# Nanobody substitutions at the surface of an Azospira anti-sigma factor antagonist

The nanobody covers a partly hydrophobic patch on an anti-sigma factor antagonist from Azospira, formed by two helical segments and neighbouring loops and edged by charged side chains. All structures, and all gains and losses in binding described here, are computational estimates rather than measurements.

Target sequence: MDNQAVNRQHNGECSLALEGRLDYSNTVNFHSRCNSLIAMPEASRVILDCGKLTYIDSSGIGALMVINDRVTREGKSLELHNCSSDVKKVLKLVNLHKVLKLV

Starting nanobody sequence: QVQLQESGGGLVQAGGSLRLSCAVSGITVSEISMYWYRQAPGKQRELVAIILKSGQAFYADSAKGRFTISRDNTKNTVYLQMDNLKPEDTAVYYCNAEYGGRDYWGQGTQVTVSS

Predicted structure:
């Protein structure tokens, strides 16, 4: 079982729960899951639930940047929910807070 | 009581190096994330470097390639090695920790880079 949980679709929302680590070991799976959500014609908001995300590295950050670009190119929105203080600080440090919606 | 104490600041010529230290008491540095911030005159305090409890480090673009955050668990101390310093790096530098829902700050150490 990868660290991404069940997708939900709710009035234009699609979500993916992130658990544990977002790093080089799972970025391919992360891209695949996100791309599937982005491709759904009824989805307008993609939500990453970071409530159980405990670690992110430069590979994980790069993956978020790629996914945000793809979401934006499709005319959709990406939101990160429930990020820990550490994850928020990392995202702010690399200026992703300017382009990502952190909730 | 959690306490943070910075040291190692000073006056240095552009191109020079300084190593800042943050001595930590009341918590174990390997069990938390530690941060370096700086505040130049007339500017907001800005985050410069992070070391996560895992040991992974992240840097602001202005610091990348010149600064290195590290820690010494036996001395319970976090460091910021600053190389190739520029006048733009002139600021008060603060170490910071978040523990038990609270932020802890040192008093800061002045770094002045002359041209």

Residues are numbered sequentially along each chain, without an antibody numbering scheme. The target's I61, V90, L93 and V94 form the hydrophobic patch. Its helical S85, D86 and K89 form a polar rim, while R21, Y55 and D57 lie in loops. Substitutions are always in the binder.

## The polar rim and the Y55 loop

Design 1 combines S33→N in CDR1 with E98→D in CDR3. The binder's S33 hydrogen-bonds to target D86, while its E98 hydrogen-bonds to S85 and forms a salt bridge with K89. On a quick computational pass, the pair seems to hurt binding severely. No reliable complex emerges, possibly because both links to the rim change at once.

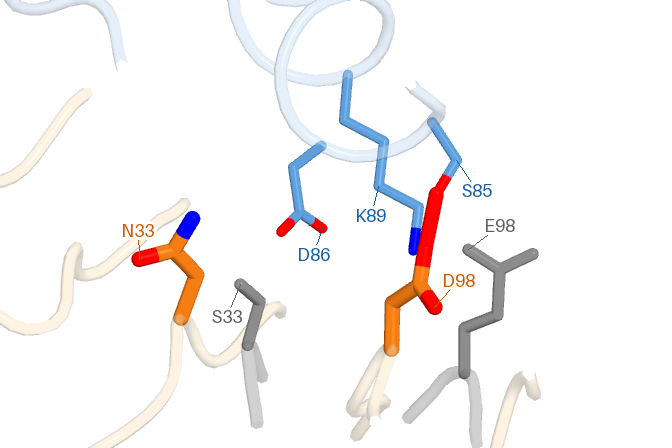
E98→D and S33→N near target S85, D86 and K89, with old side chains gray, new ones orange and target residues blue. Throughout, dashed lines are the polar contacts of just the one model drawn; the text counts only contacts that most of the models share.

Design 2 applies S33→H and S54→R to the starting nanobody, whose S33 bonds to target D86 and whose S54, in CDR2, rests against Y55. With these changes, the modelled interaction is badly undermined. The binder's position becomes uncertain. Histidine may crowd the rim, or arginine may be repelled by the target's R21.

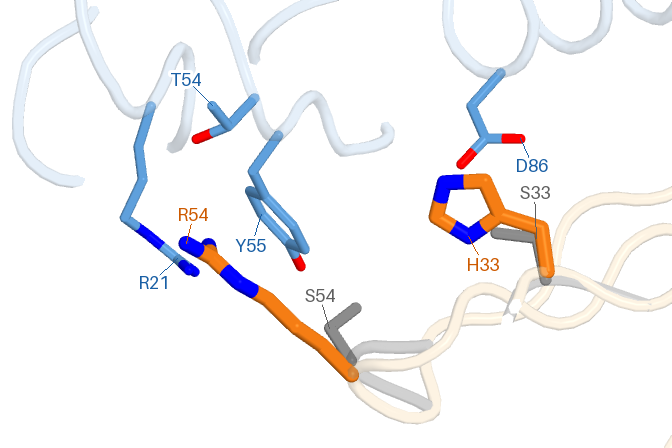
S54→R and S33→H, overlaid on the earlier pose beside target R21, Y55 and D86.

Design 3 makes S33→N, S54→M and E98→D, again in the starting nanobody, altering its contacts with target D86, Y55 and S85/K89, respectively. The combination shifts predicted binding favorably and becomes the best design so far. N33 only grazes target Y55 and D86, while D98 keeps the bond to S85 but lies near the like-charged D86. M54 packs against Y55, the binder's L52 moves from D86 toward Y55 and D57, and its Q56 bonds to the backbone of S58.

Only S54→M separates this design from design 1, so methionine makes the difference in this background. Its longer, nonpolar side chain probably covers the tyrosine ring better than serine can.

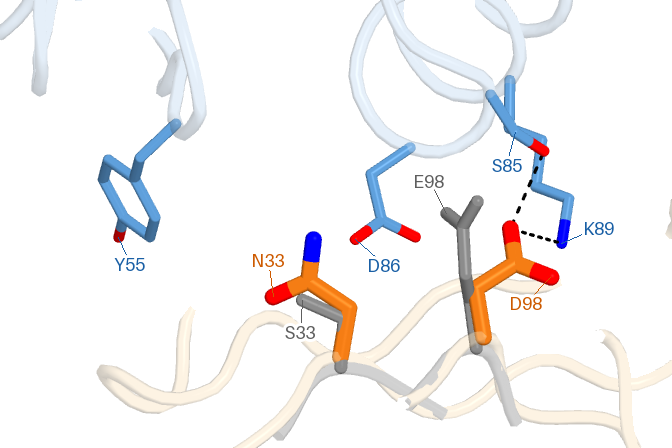
E98→D and S33→N near target Y55, S85, D86 and K89, with the old binder overlaid on the new pose.

Design 4 adds Y35→D and D98→E to design 3. The binder's Y35 hydrogen-bonds to target D86 and packs against K89, and its D98 bonds to S85. The pair weakens predicted binding. E98 keeps that bond and D35 forms a salt bridge with K89, but the binder's D103 loses its own bridge to that lysine and I50 leaves V90. The new charge pair may be poor compensation for tyrosine's combined packing and hydrogen bonding.

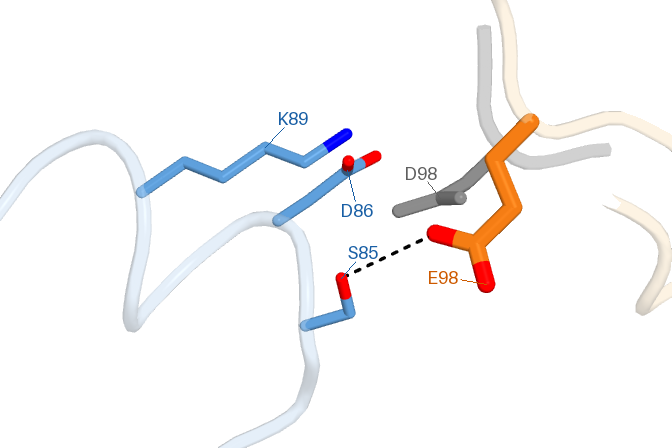
D98→E beside target S85, D86 and K89.

## CDR2, the hydrophobic patch and its borders

Design 5 introduces N33→S, Q56→A and A57→P. The binder's N33 grazes target Y55 and D86, Q56 hydrogen-bonds to the side chain and backbone of S58, and A57 has no steady contact. A quick prediction suggests that the set hurts binding greatly. S33 regains its bond to D86, but A56 merely packs against Y55 and D57, and P57 still makes no lasting contact. Losing the bonds to S58 is a plausible cause, although proline could also strain CDR2.

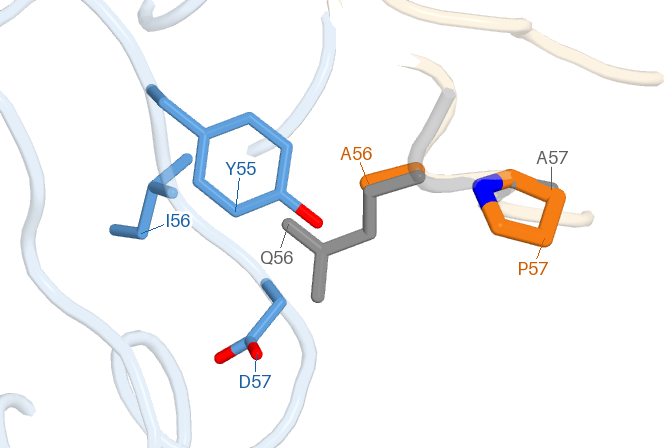
Q56→A and A57→P near target Y55, I56 and D57, with the old binder overlaid on the new pose.

Design 6 carries I50→E, Q56→R and D98→N. The binder's I50 lies against target V90 and L93, while Q56 and D98 bond to S58 and S85, respectively. The computed interaction is severely undermined, and no dependable arrangement is found. Burying a carboxylate against hydrophobic side chains is probably costly, but the other substitutions may contribute.

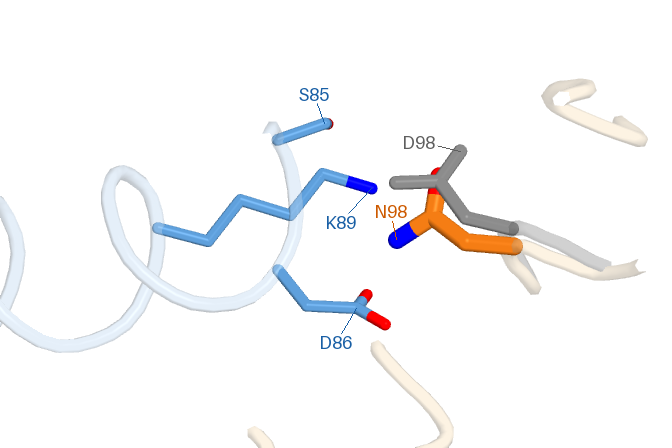
D98→N, overlaid on the earlier pose beside target S85, D86 and K89.

Design 7 pairs N33→Y with Y59→K. Both original residues touch the target only lightly, N33 at Y55 and D86, and Y59 at L93. Placed in the best design so far, the pair shifts predicted binding unfavorably. Y33 bonds to the backbone of target T54 and I56 and packs against Y55, D86 and V90, while K59 remains peripheral. However, the binder's L47, N96 and D103 all lose contact with K89, suggesting that the local gains come at the rim's expense.

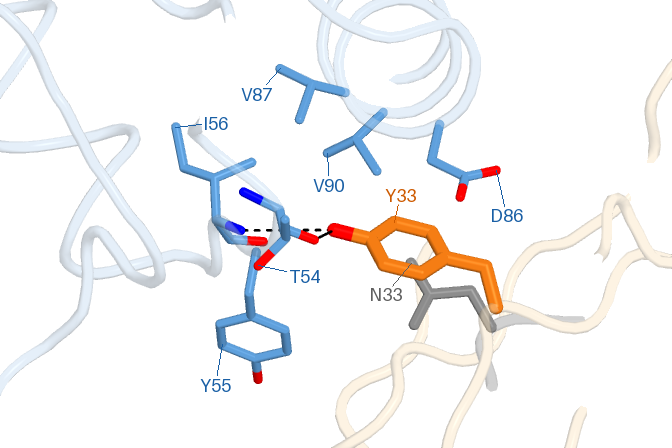
N33→Y among target T54, Y55, I56, D86 and V90.

Design 8 combines N33→Y, F58→Y and D98→G. Besides the light contacts of N33 and the bond from D98 to target S85, this affects F58, which packs against target D57, S58, I61, V90 and V94. The set greatly weakens predicted binding and leaves the pose unresolved. A hydroxyl may fit poorly in the hydrophobic patch, and glycine has no side chain to reach S85.

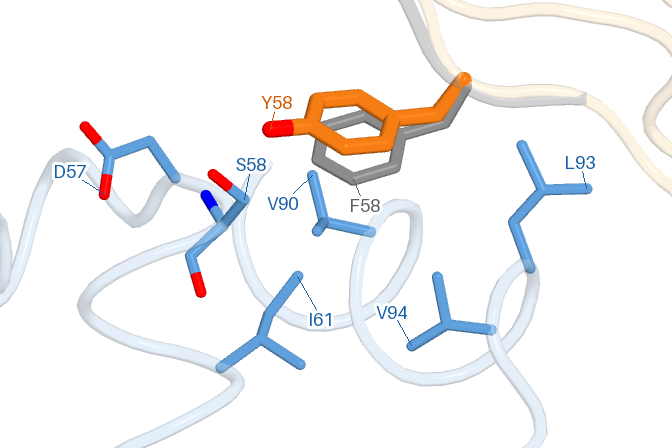
F58→Y, overlaid on the earlier pose beside target D57, I61, V90 and V94.

Design 9 introduces Y35→M, M54→Q and Y59→F, where the original residues meet target D86/K89, Y55 and, faintly, L93. At first look, the modelling points to serious harm to binding, with no trustworthy complex. Methionine cannot reproduce tyrosine's hydrogen bond to D86, and glutamine offers Y55 a more polar partner, so either could contribute.

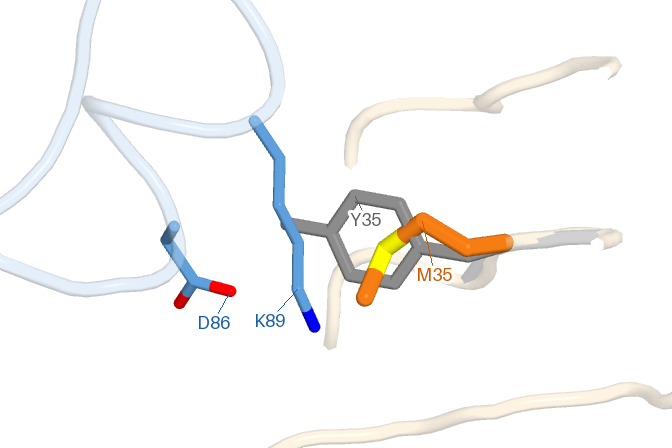
Y35→M, overlaid on the earlier pose beside target D86 and K89.

Design 10 makes K53→W, Y59→M and D98→H. The binder's K53 packs against target Y55 near the like-charged R21, Y59 brushes L93, and D98 bonds to S85. The predicted interaction is heavily undermined. Without a credible pose, contacts cannot explain the result, though the bulk of tryptophan and the loss of an acid near K89 are both candidates.

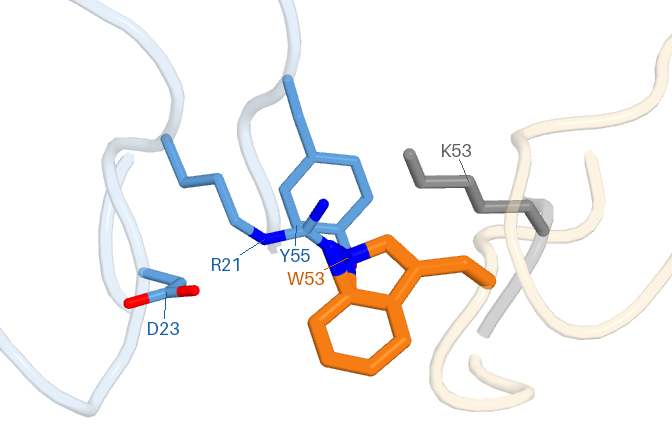
K53→W near target R21, D23 and Y55.

Design 11 carries I50→P, Y59→N and D98→K, replacing residues that contact target V90/L93, the edge of L93, and S85, respectively. In the best design so far, these shift computed binding very unfavorably, and the nanobody finds no convincing position. Proline may distort the strand leading into the CDR2 loop, while lysine brings positive charge toward the target's K89.

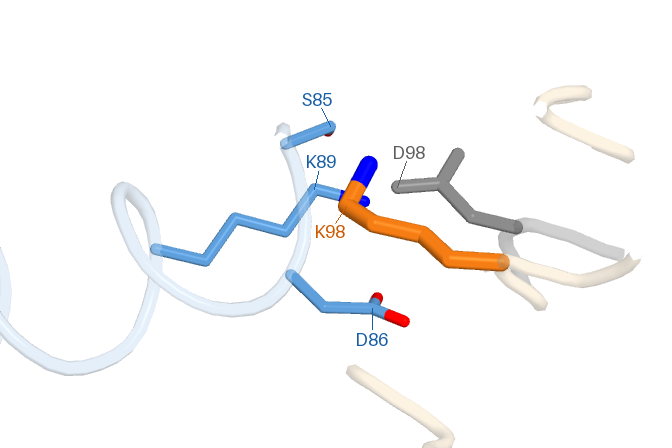
D98→K, overlaid on the earlier pose beside target S85, D86 and K89.

Design 12 combines I50→V, F58→G and Y59→H. The binder's I50 and F58 together cover the hydrophobic patch, with Y59 at its margin. The set sharply weakens predicted binding, and the nanobody adopts a different pose. V50 now meets target G62 and M65, G58 skims M65, V66 and D69, and H59 makes a backbone hydrogen bond with D69. Removing so much nonpolar bulk probably leaves too little to hold the original site.

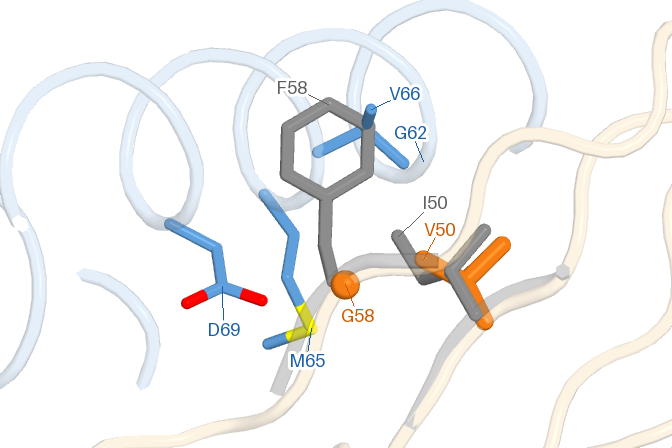
F58→G and I50→V near target G62, M65, V66 and D69, with the old binder overlaid on the new pose.

## The R21 and Y55 loops and the CDR3 side of the rim

Design 13 adds K53→Q and G101→D to design 3. The binder's K53 lies against target Y55 and close to R21, while G101 has no steady contact. On a quick computational pass, the pair seems to help binding, and this becomes the best design so far. Q53 keeps the packing on Y55 without placing positive charge beside R21. Relief of that repulsion is the likeliest explanation, although D101, which also makes no lasting contact, could act indirectly.

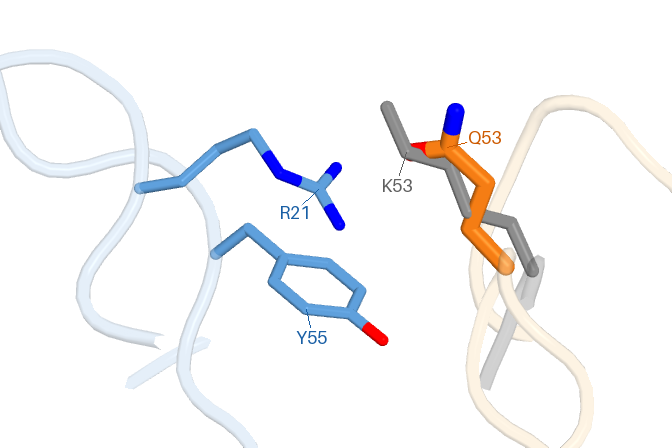
K53→Q beside target R21 and Y55.

Design 14 builds on this with Q53→L, M54→L and D103→E. The binder's Q53 packs against target Y55, M54 against R21 and Y55, and D103 now only brushes K89. The modelled interaction is reinforced, and all three substitutions are carried forward. Each new residue keeps its predecessor's partners, so the contacts alone do not explain the gain. The leucines may fit the tyrosine ring and the aliphatic part of the arginine more snugly.

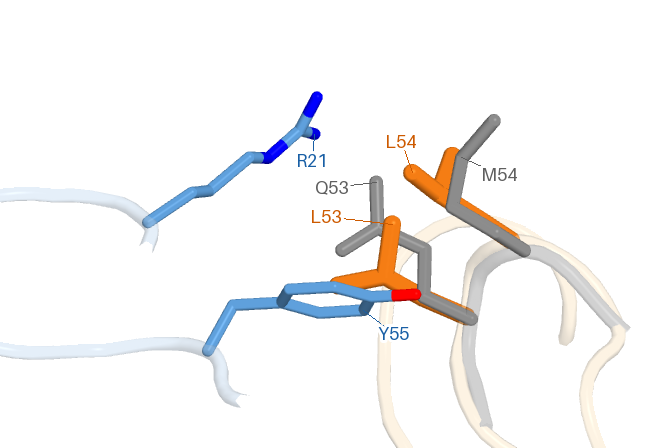
M54→L and Q53→L beside target R21 and Y55.

Design 15 introduces L54→S, F58→L and D98→E. The binder's L54 covers target R21 and Y55, F58 packs against D57, S58, I61 and V94, and D98 now both bonds to S85 and forms a salt bridge with K89. In the best design so far, the set shifts predicted binding strongly for the worse. No reliable pose remains, perhaps because two packing side chains shrink while the acid at the rim lengthens.

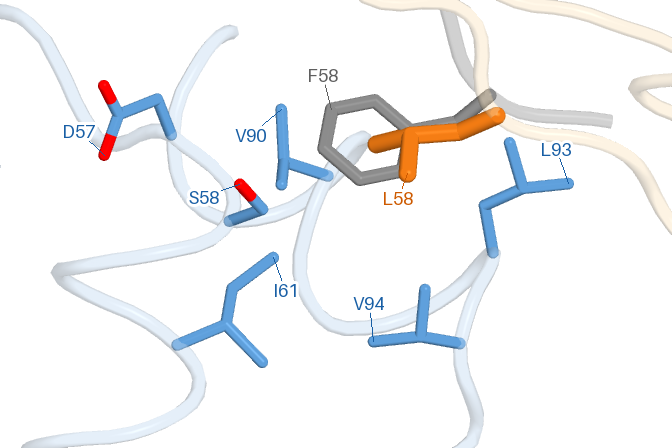
F58→L beside target D57, S58, I61 and V94.

Design 16 makes Y35→K, L52→W and D98→K. The binder's Y35 and D98 engage the polar rim, and L52 packs against target Y55 and D57. The combination greatly weakens predicted binding, with no well-defined complex. Both lysines may be repelled by the target's K89, and tryptophan may be too large for the space leucine fills.

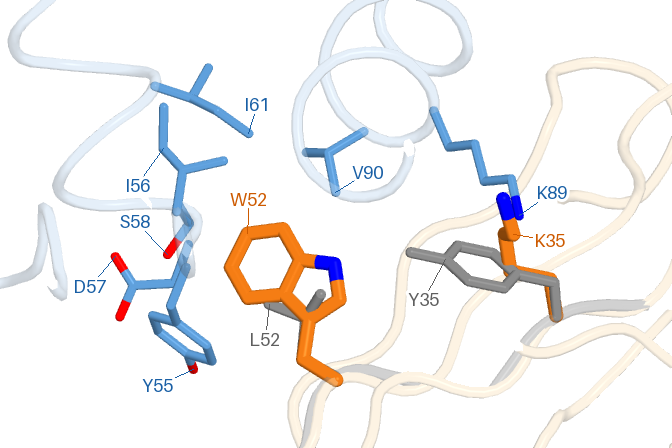
L52→W and Y35→K, overlaid on the earlier pose near target Y55, D57 and K89.

## The resulting interface

Design 14 is the best overall, with a confidently modelled interface and far better predicted binding than the starting nanobody. It carries S33→N, K53→L, S54→L, E98→D, G101→D and D103→E.

Final sequence: QVQLQESGGGLVQAGGSLRLSCAVSGITVSEINMYWYRQAPGKQRELVAIILLLGQAFYADSAKGRFTISRDNTKNTVYLQMDNLKPEDTAVYYCNADYGDREYWGQGTQVTVSS

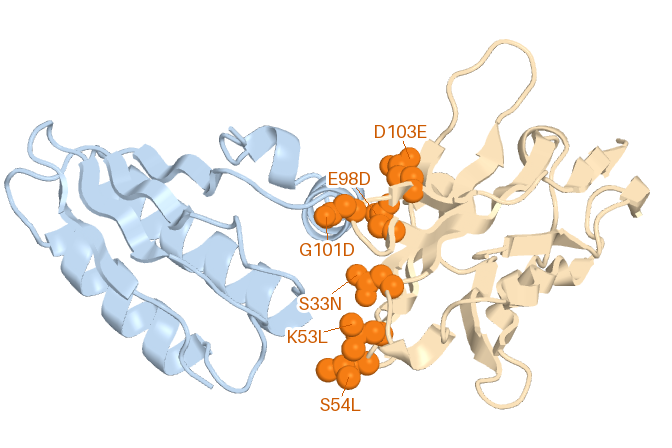
The final complex, with the target pale blue, the binder pale orange and side chains that differ from the start as orange spheres.

The predictions favor nonpolar cover over the target's I61, V90, L93 and V94, supplied by the binder's L47, I50 and F58. Around target Y55 and R21, they favor medium-sized hydrophobic side chains, here leucines at binder positions 52 to 54, with Q56 hydrogen-bonding to target S58. At the rim, the favored arrangement has binder Y35 bonding to D86 and packing against K89, N96 bonding to K89, and the short acid D98 linking S85 and K89.

The predictions argue against positive charge near target R21 or K89, against smaller or more polar residues at binder positions 50 and 58, and against giving up Y35 or the bonds made by Q56. Because every design changes several residues, these are mostly patterns across combinations, and only S54→M is isolated by a direct comparison.